# Mutating a nanobody against an NTF2 family protein

The target is a nuclear transport factor 2 family protein from an Acidimicrobiia bacterium.

Target sequence: MAAHVSDDFSNEHTSALGSPSRGKAAYQERLADFLATFSGLTYEAADIIVEGDRAVAAYVMRARVDGTPIEIQGIMRLTIRGGLIERRVDYFDSLTFLRQTGQA

Starting nanobody, numbered sequentially along the chain: QVQLQESGGGLVQAGGSLRLSCAVSGIRVSLALVYWYRQAPGKQRELVAIIHVNGGTKYADSAKGRFTISRDNTKNTVYLQMDNLKPEDTAVYYCNANLMFTDYWGQGTQVTVSS

Modelled complex:
Amino acid sequence: MAAHVSDDFSNEHTSALGSPSRGKAAYQERLADFLATFSGLTYEAADIIVEGDRAVAAYVMRARVDGTPIEIQGIMRLTIRGGLIERRVDYFDSLTFLRQTGQA
Amino acid sequence: QVQLQESGGGLVQAGGSLRLSCAVSGIRVSLALVYWYRQAPGKQRELVAIIHVNGGTKYADSAKGRFTISRDNTKNTVYLQMDNLKPEDTAVYYCNANLMFTDYWGQGTQVTVSS
């Protein structure tokens, strides 16, 4: 079951705009470019583990990159506050991504 | 191994020009959000320019009208053309690429602008 993200949502990233910063605006900019790269993006949860305000979801991510279909198994770690996702960290095998997209 | 390697820095007189290159290996630069940052001694790292996956660009106020970010997908390289350089542009310049929310950094190239 997908949760809504909060207005102060963060995805743990290094700083992007001059000074180190996190926030919805910086995330939205990176998300826009991410969605431009990964078209038709879907996530299918294979397993979900919940403890308190934290959740871990094992997933299969499917998308197209330059028209090439990709399928990536990964894990997302979520912090949930007030029924919203406050923080998301993704872990995936980057070699699998690079091989499927022909990058070397 | 993803690698970003900056080059093209050096010493230049005020009013001069330099073209920085960020050569990328291990990922296709066309799939990434790419930034140029700079850091002068004793100052925080600051954004200079952005090039988006779709080719759109953004600039810090200090760079507008003087600097141009561009990308050559066949060479897998991002450039920063810096014109009308001023002493306050003196800094180490870094390129940064973000793909799948992962940041990759170069080691930087020194730009020194003398009066």

All structures and outcomes here are computed predictions, untested by experiment.

## 1. What does N54R do in CDR2?

N54R scores below the starting design, which remains the running best. The binder's N54 has no steady contact with the target, yet with arginine there the complex cannot be placed reliably. No lost contact explains the drop.

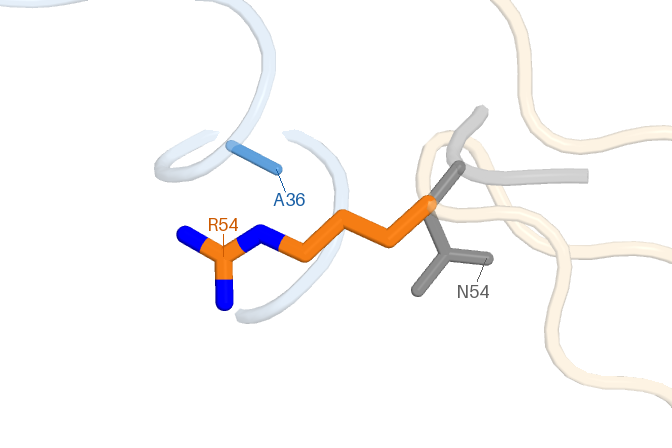
N54R near target A36, with the old side chain gray, the new one orange and target residues blue, as in every close-up. Only one of the repeated predictions is pictured each time, with dashes for its possible hydrogen bonds; only those that persist from model to model count as bonds in the text.

## 2. How does R28Y fare in CDR1?

With R28Y, predicted affinity is far lower, and the mutation is dropped. The binder's R28 forms a salt bridge with target D66, hydrogen-bonds to the backbone of target T101 and lies against target Q103. The tyrosine variant has no dependable pose, perhaps because nothing else in this design pairs with the charge of D66.

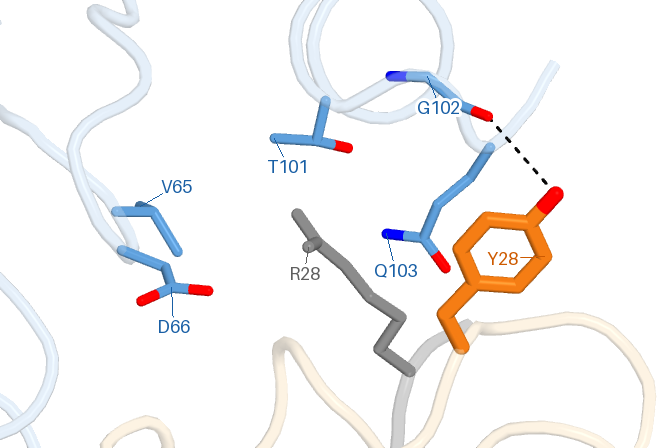
R28Y with target V65, D66, T101, G102 and Q103.

## 3. What happens with F101N in CDR3?

F101N scores about level with the running best and is not kept. The binder's F101 rests against target H13, Y27, R30, L31 and F34, whereas the small, polar asparagine only grazes target E12 and R30. Meanwhile, binder V53 gains contact with target A36, and binder M100 with target I72, which may offset the loss.

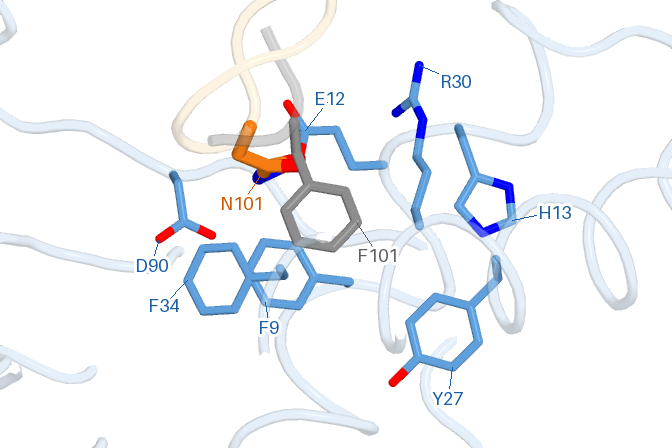
F101N with target residues including E12, H13, Y27, R30 and F34.

## 4. What is the effect of H52Y in CDR2?

H52Y is a far poorer predicted binder and is set aside. The binder's H52 sits against E29 and D33 on a target helix and hydrogen-bonds to D33. With tyrosine, the pose becomes uncertain. The longer side chain may be unable to reproduce the histidine's close fit to these acids.

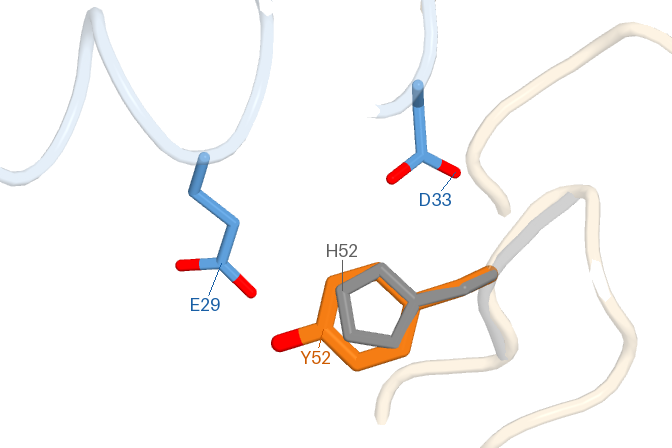
H52Y laid onto the earlier design's pose, with target E29 and D33.

## 5. What does F101G do in CDR3?

F101G is predicted to bind far more weakly, so the running best stands. Glycine removes the side chain that meets target H13, Y27, R30, L31 and F34, and no convincing pose remains. Since asparagine is tolerated, losing the ring cannot be the whole explanation. Glycine may also make the loop too flexible.

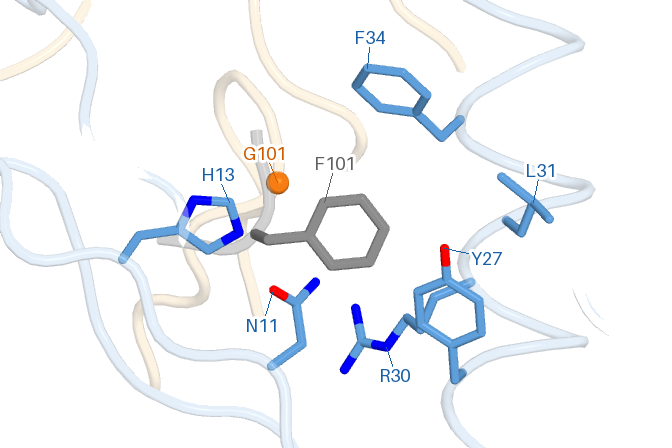
F101G with target N11, H13, Y27, R30, L31 and F34.

## 6. How does L31H fare in CDR1?

L31H scores far below the running best and is discarded. The binder's L31 nestles against target T37 and V65, while its backbone hydrogen-bonds to T37. The histidine variant finds no reliable placement, suggesting that a flat, polar ring suits this largely nonpolar spot less well than leucine.

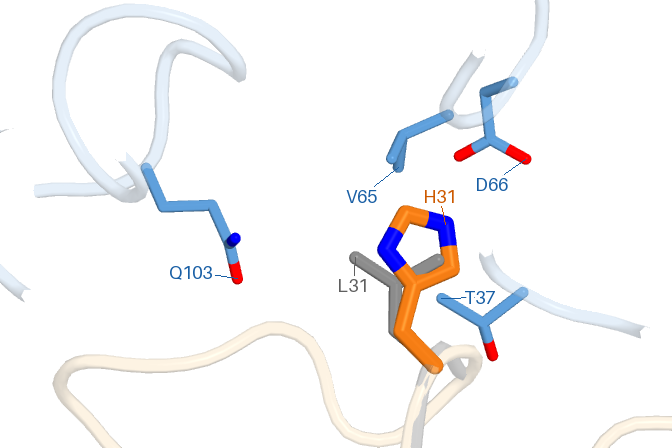
L31H laid onto the earlier design's pose, with target T37, V65, D66 and Q103.

## 7. What happens with H52R in CDR2?

Predicted affinity is far lower with H52R, and histidine stays. A positive charge might seem a natural partner for target E29 and D33, which H52 touches, but the variant has no trustworthy pose. Together with the tyrosine result, this suggests that histidine's compact shape and hydrogen bond matter more than added charge.

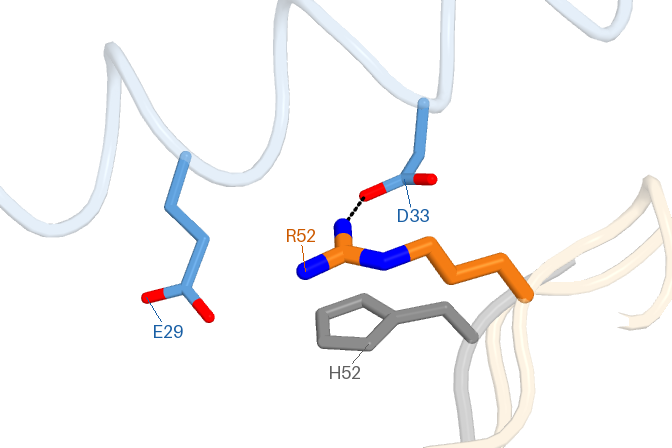
H52R with target E29 and D33.

## 8. What is the effect of I50L in CDR2?

I50L gives a far poorer predicted binder and goes no further. The binder's I50 only brushes target E29, yet swapping it for its isomer leaves the complex poorly defined. So faint a contact does not explain the result. Isoleucine's branching close to the backbone may help support the nanobody's binding face.

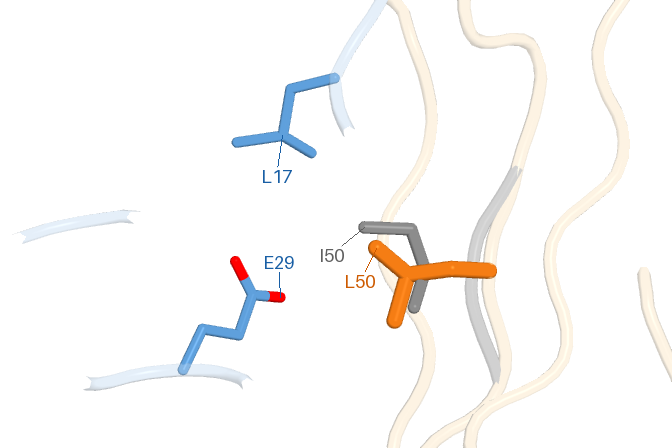
I50L laid onto the earlier design's pose, with target L17 and E29.

## 9. What does D103W do in CDR3?

D103W is predicted to bind far more weakly and is not adopted. The binder's D103 makes only light contact with target R30, but their charges are complementary. Tryptophan removes that charge and adds considerable bulk, and either change could be why the variant cannot be positioned with confidence.

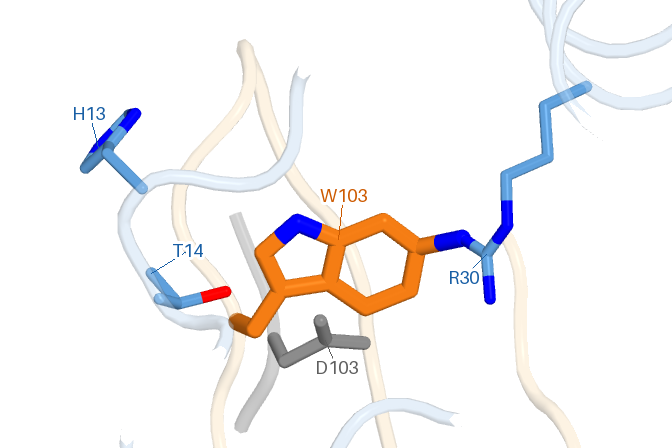
D103W with target H13, T14 and R30.

## 10. How does R28S fare in CDR1?

R28S scores far below the running best, so arginine is retained. Serine is short and neutral, ill suited to replacing R28's salt bridge with target D66 or its reach to target T101. As with tyrosine, no dependable pose emerges, which fits the idea that this design relies on a positive partner for D66.

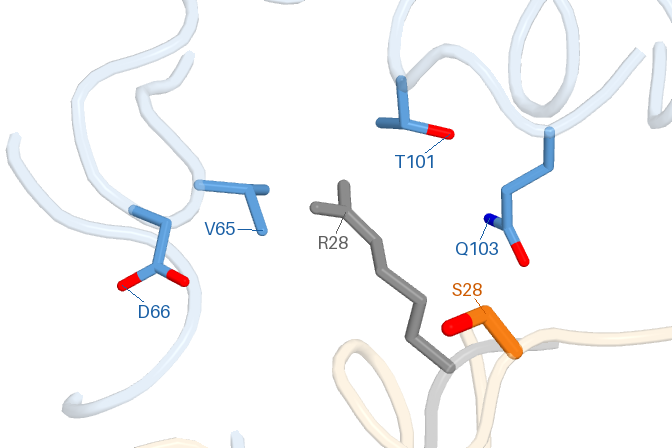
R28S with target V65, D66, T101 and Q103.

## 11. What happens with I50N in CDR2?

With I50N, predicted affinity is far lower, and the starting design is still the running best. Asparagine could in principle hydrogen-bond to target E29, which the binder's I50 just reaches, but the pose is unresolved. Both a polar and a nonpolar replacement fare badly, hinting that isoleucine's particular shape matters.

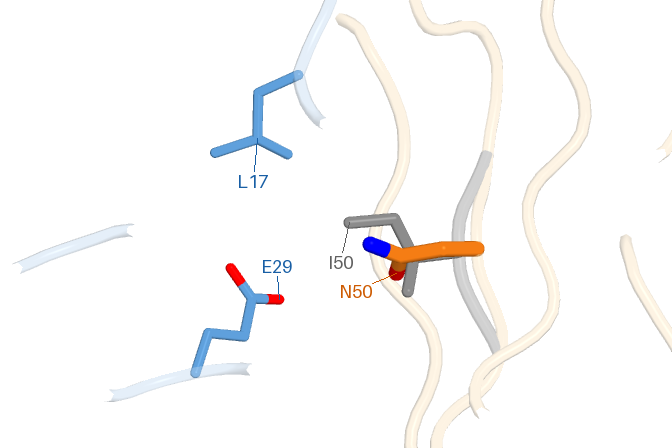
I50N laid onto the earlier design's pose, with target L17 and E29.

## 12. What is the effect of S30R in CDR1?

S30R is a better predicted binder and becomes the running best. The binder's S30 has no lasting target contact, while the long, positive arginine forms a salt bridge with target D66, already the partner of binder R28. Binder M100 also gains contact with target I72. The added charge pairing probably helps secure CDR1.

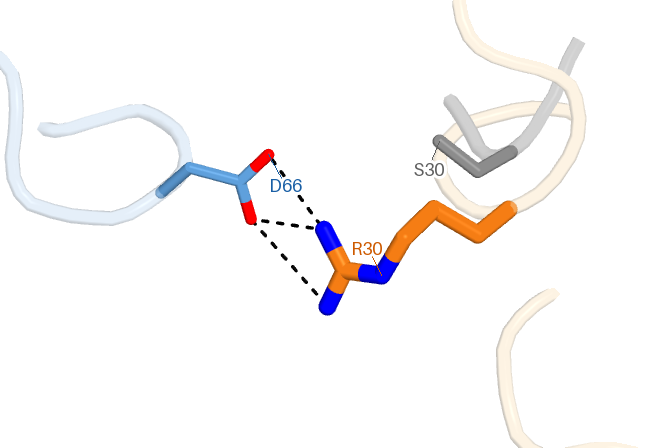
S30R with target D66.

## 13. What does M100V do in CDR3?

M100V scores far below the running best, which keeps its methionine. The binder's M100 fits among target F38, M61, I72, F92 and F97, a hydrophobic cluster. The valine variant has no credible pose. Valine is also nonpolar, but it is short and branched, and probably cannot reach as far as the flexible methionine.

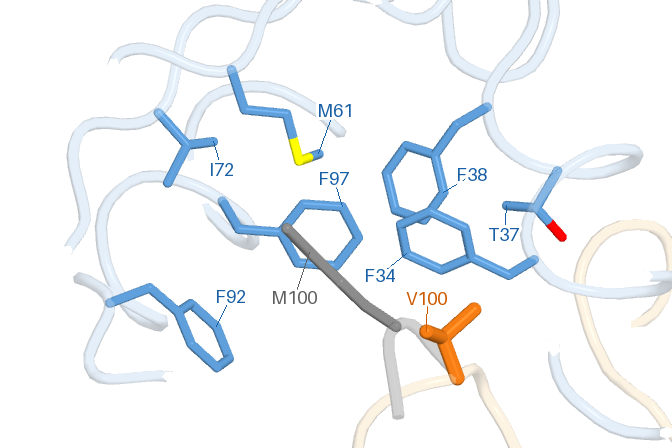
M100V with target F34, T37, F38, M61, I72, F92 and F97.

## 14. How does K58R fare in CDR2?

K58R is predicted to bind far more weakly and is left behind. The binder's K58 only skims target E29, and arginine preserves its positive charge, yet the placement of the complex becomes doubtful. The contacts offer no clear reason for so large a drop.

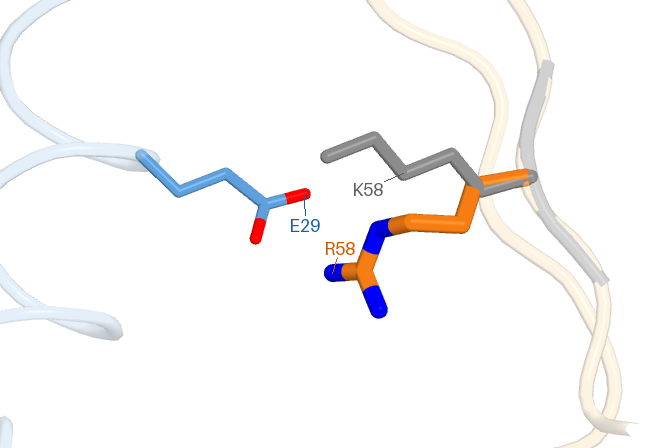
K58R laid onto the earlier design's pose, with target E29.

## 15. What happens with L33G in CDR1?

Predicted affinity is higher with L33G, which joins S30R in the running best. The binder's L33 lies against target R30 and D33, while glycine retains only a faint touch with D33. However, binder Y35 now meets target E29 and R30, and binder I50 settles against E29. Removing the leucine apparently lets its neighbors approach this charged helix more closely.

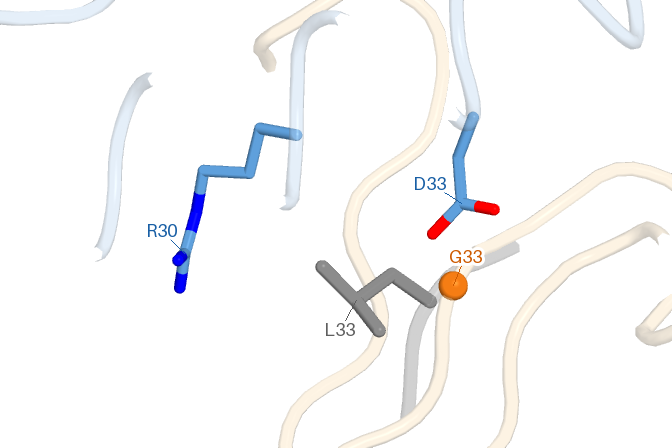
L33G with target R30 and D33.

## 16. What does R28Y do alongside S30R/L33G?

R28Y now scores about the same as the running best and is not carried forward. The binder loses R28's salt bridge with target D66 and its hydrogen bond to target T101. Instead, tyrosine rests against target G102 and Q103 and hydrogen-bonds to the G102 backbone, while the binder's backbone bond to Q103 persists.

The same mutation scores far below the starting design in candidate 2. Binder R30 may now cover for the missing charge, although L33G is also present and their roles are not separated.

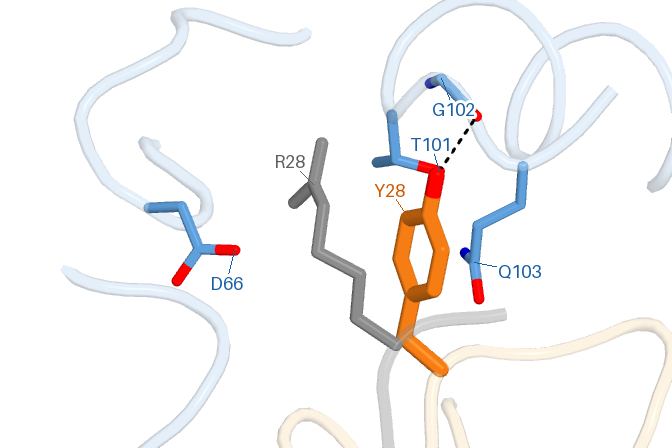
R28Y with target D66, T101, G102 and Q103.

## 17. What is the effect of F101W in CDR3?

F101W is predicted to bind more tightly and is added to the running best. The binder's tryptophan touches the same target residues as the phenylalanine it replaces: Y27, R30, L31 and F34. Its larger ring may fill this site more fully, though the earlier asparagine result shows that size alone does not set the outcome.

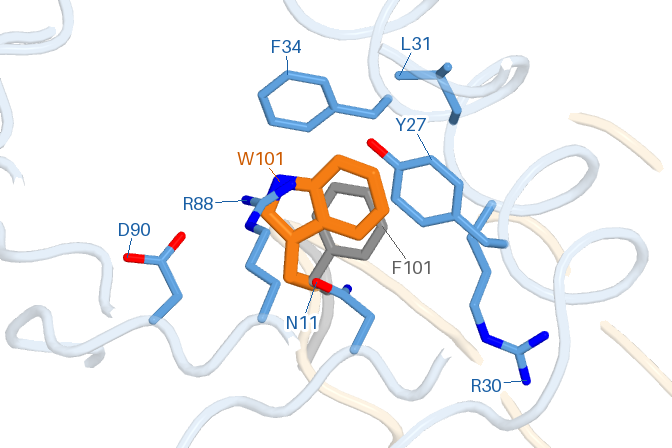
F101W with target N11, Y27, R30, L31, F34, R88 and D90.

## 18. How does T102V fare in CDR3?

T102V leaves predicted affinity essentially unchanged, so threonine stays. The binder's T102 hydrogen-bonds to target H13 and touches target L17. Valine, similar in shape but lacking the hydroxyl, simply rests against H13. That hydrogen bond therefore appears dispensable.

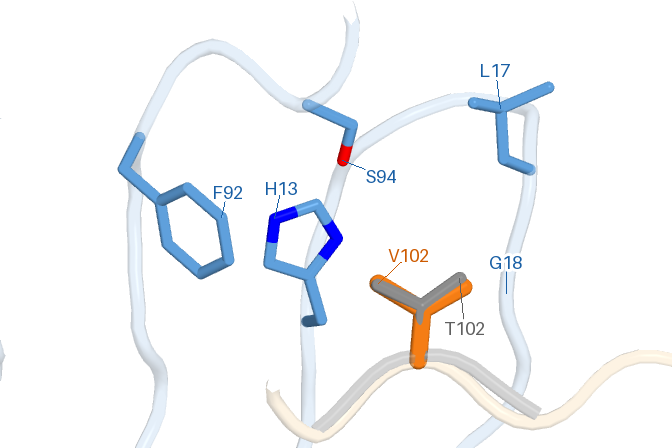
T102V with target H13, L17, G18, F92 and S94.

## Which design comes out best?

The best design overall carries S30R/L33G/F101W. It is a far better predicted binder than the starting nanobody, although its modelled interface is only moderately confident.

Final sequence: QVQLQESGGGLVQAGGSLRLSCAVSGIRVRLAGVYWYRQAPGKQRELVAIIHVNGGTKYADSAKGRFTISRDNTKNTVYLQMDNLKPEDTAVYYCNANLMWTDYWGQGTQVTVSS

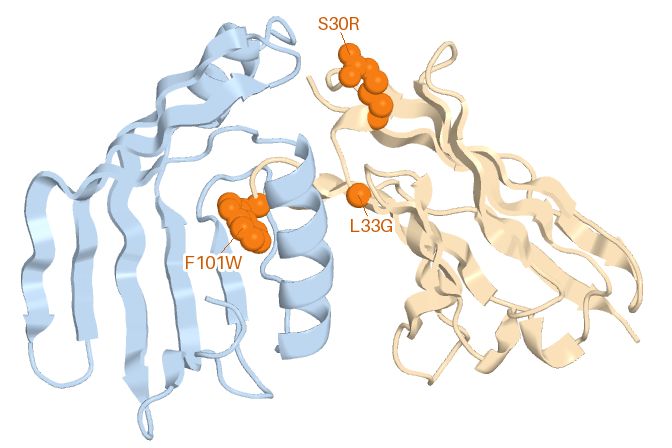
The whole final complex, with the target pale blue, the binder pale orange and side chains that differ from the start as orange spheres.

## What does this target want from a binder?

The predictions favor nonpolar side chains with enough reach in CDR3. Binder M100 occupies the cluster of target F38, M61, I72, F92 and F97, and binder W101 lies against target Y27, R30, L31 and F34. Position 102 accepts either threonine or valine.

In CDR1, they favor positive charge facing target D66, supplied by binder R28 and R30, and leucine at binder position 31 against target T37 and V65. Glycine at binder position 33 seems to leave room for Y35 and I50 to meet the target helix.

Along that helix, the favored partners are polar or oppositely charged. In the final model, binder H52 hydrogen-bonds to target E29 and D33, binder K58 forms a salt bridge with target E29, and binder D103 forms one with target R30.

The predictions argue against valine at binder position 100, glycine at 101, histidine at 31, tryptophan at 103, longer side chains at 52, and removing R28 while it is the only positive partner of target D66. They also favor leaving binder I50, N54 and K58 alone, since even conservative swaps such as I50L and K58R score far below their parent designs.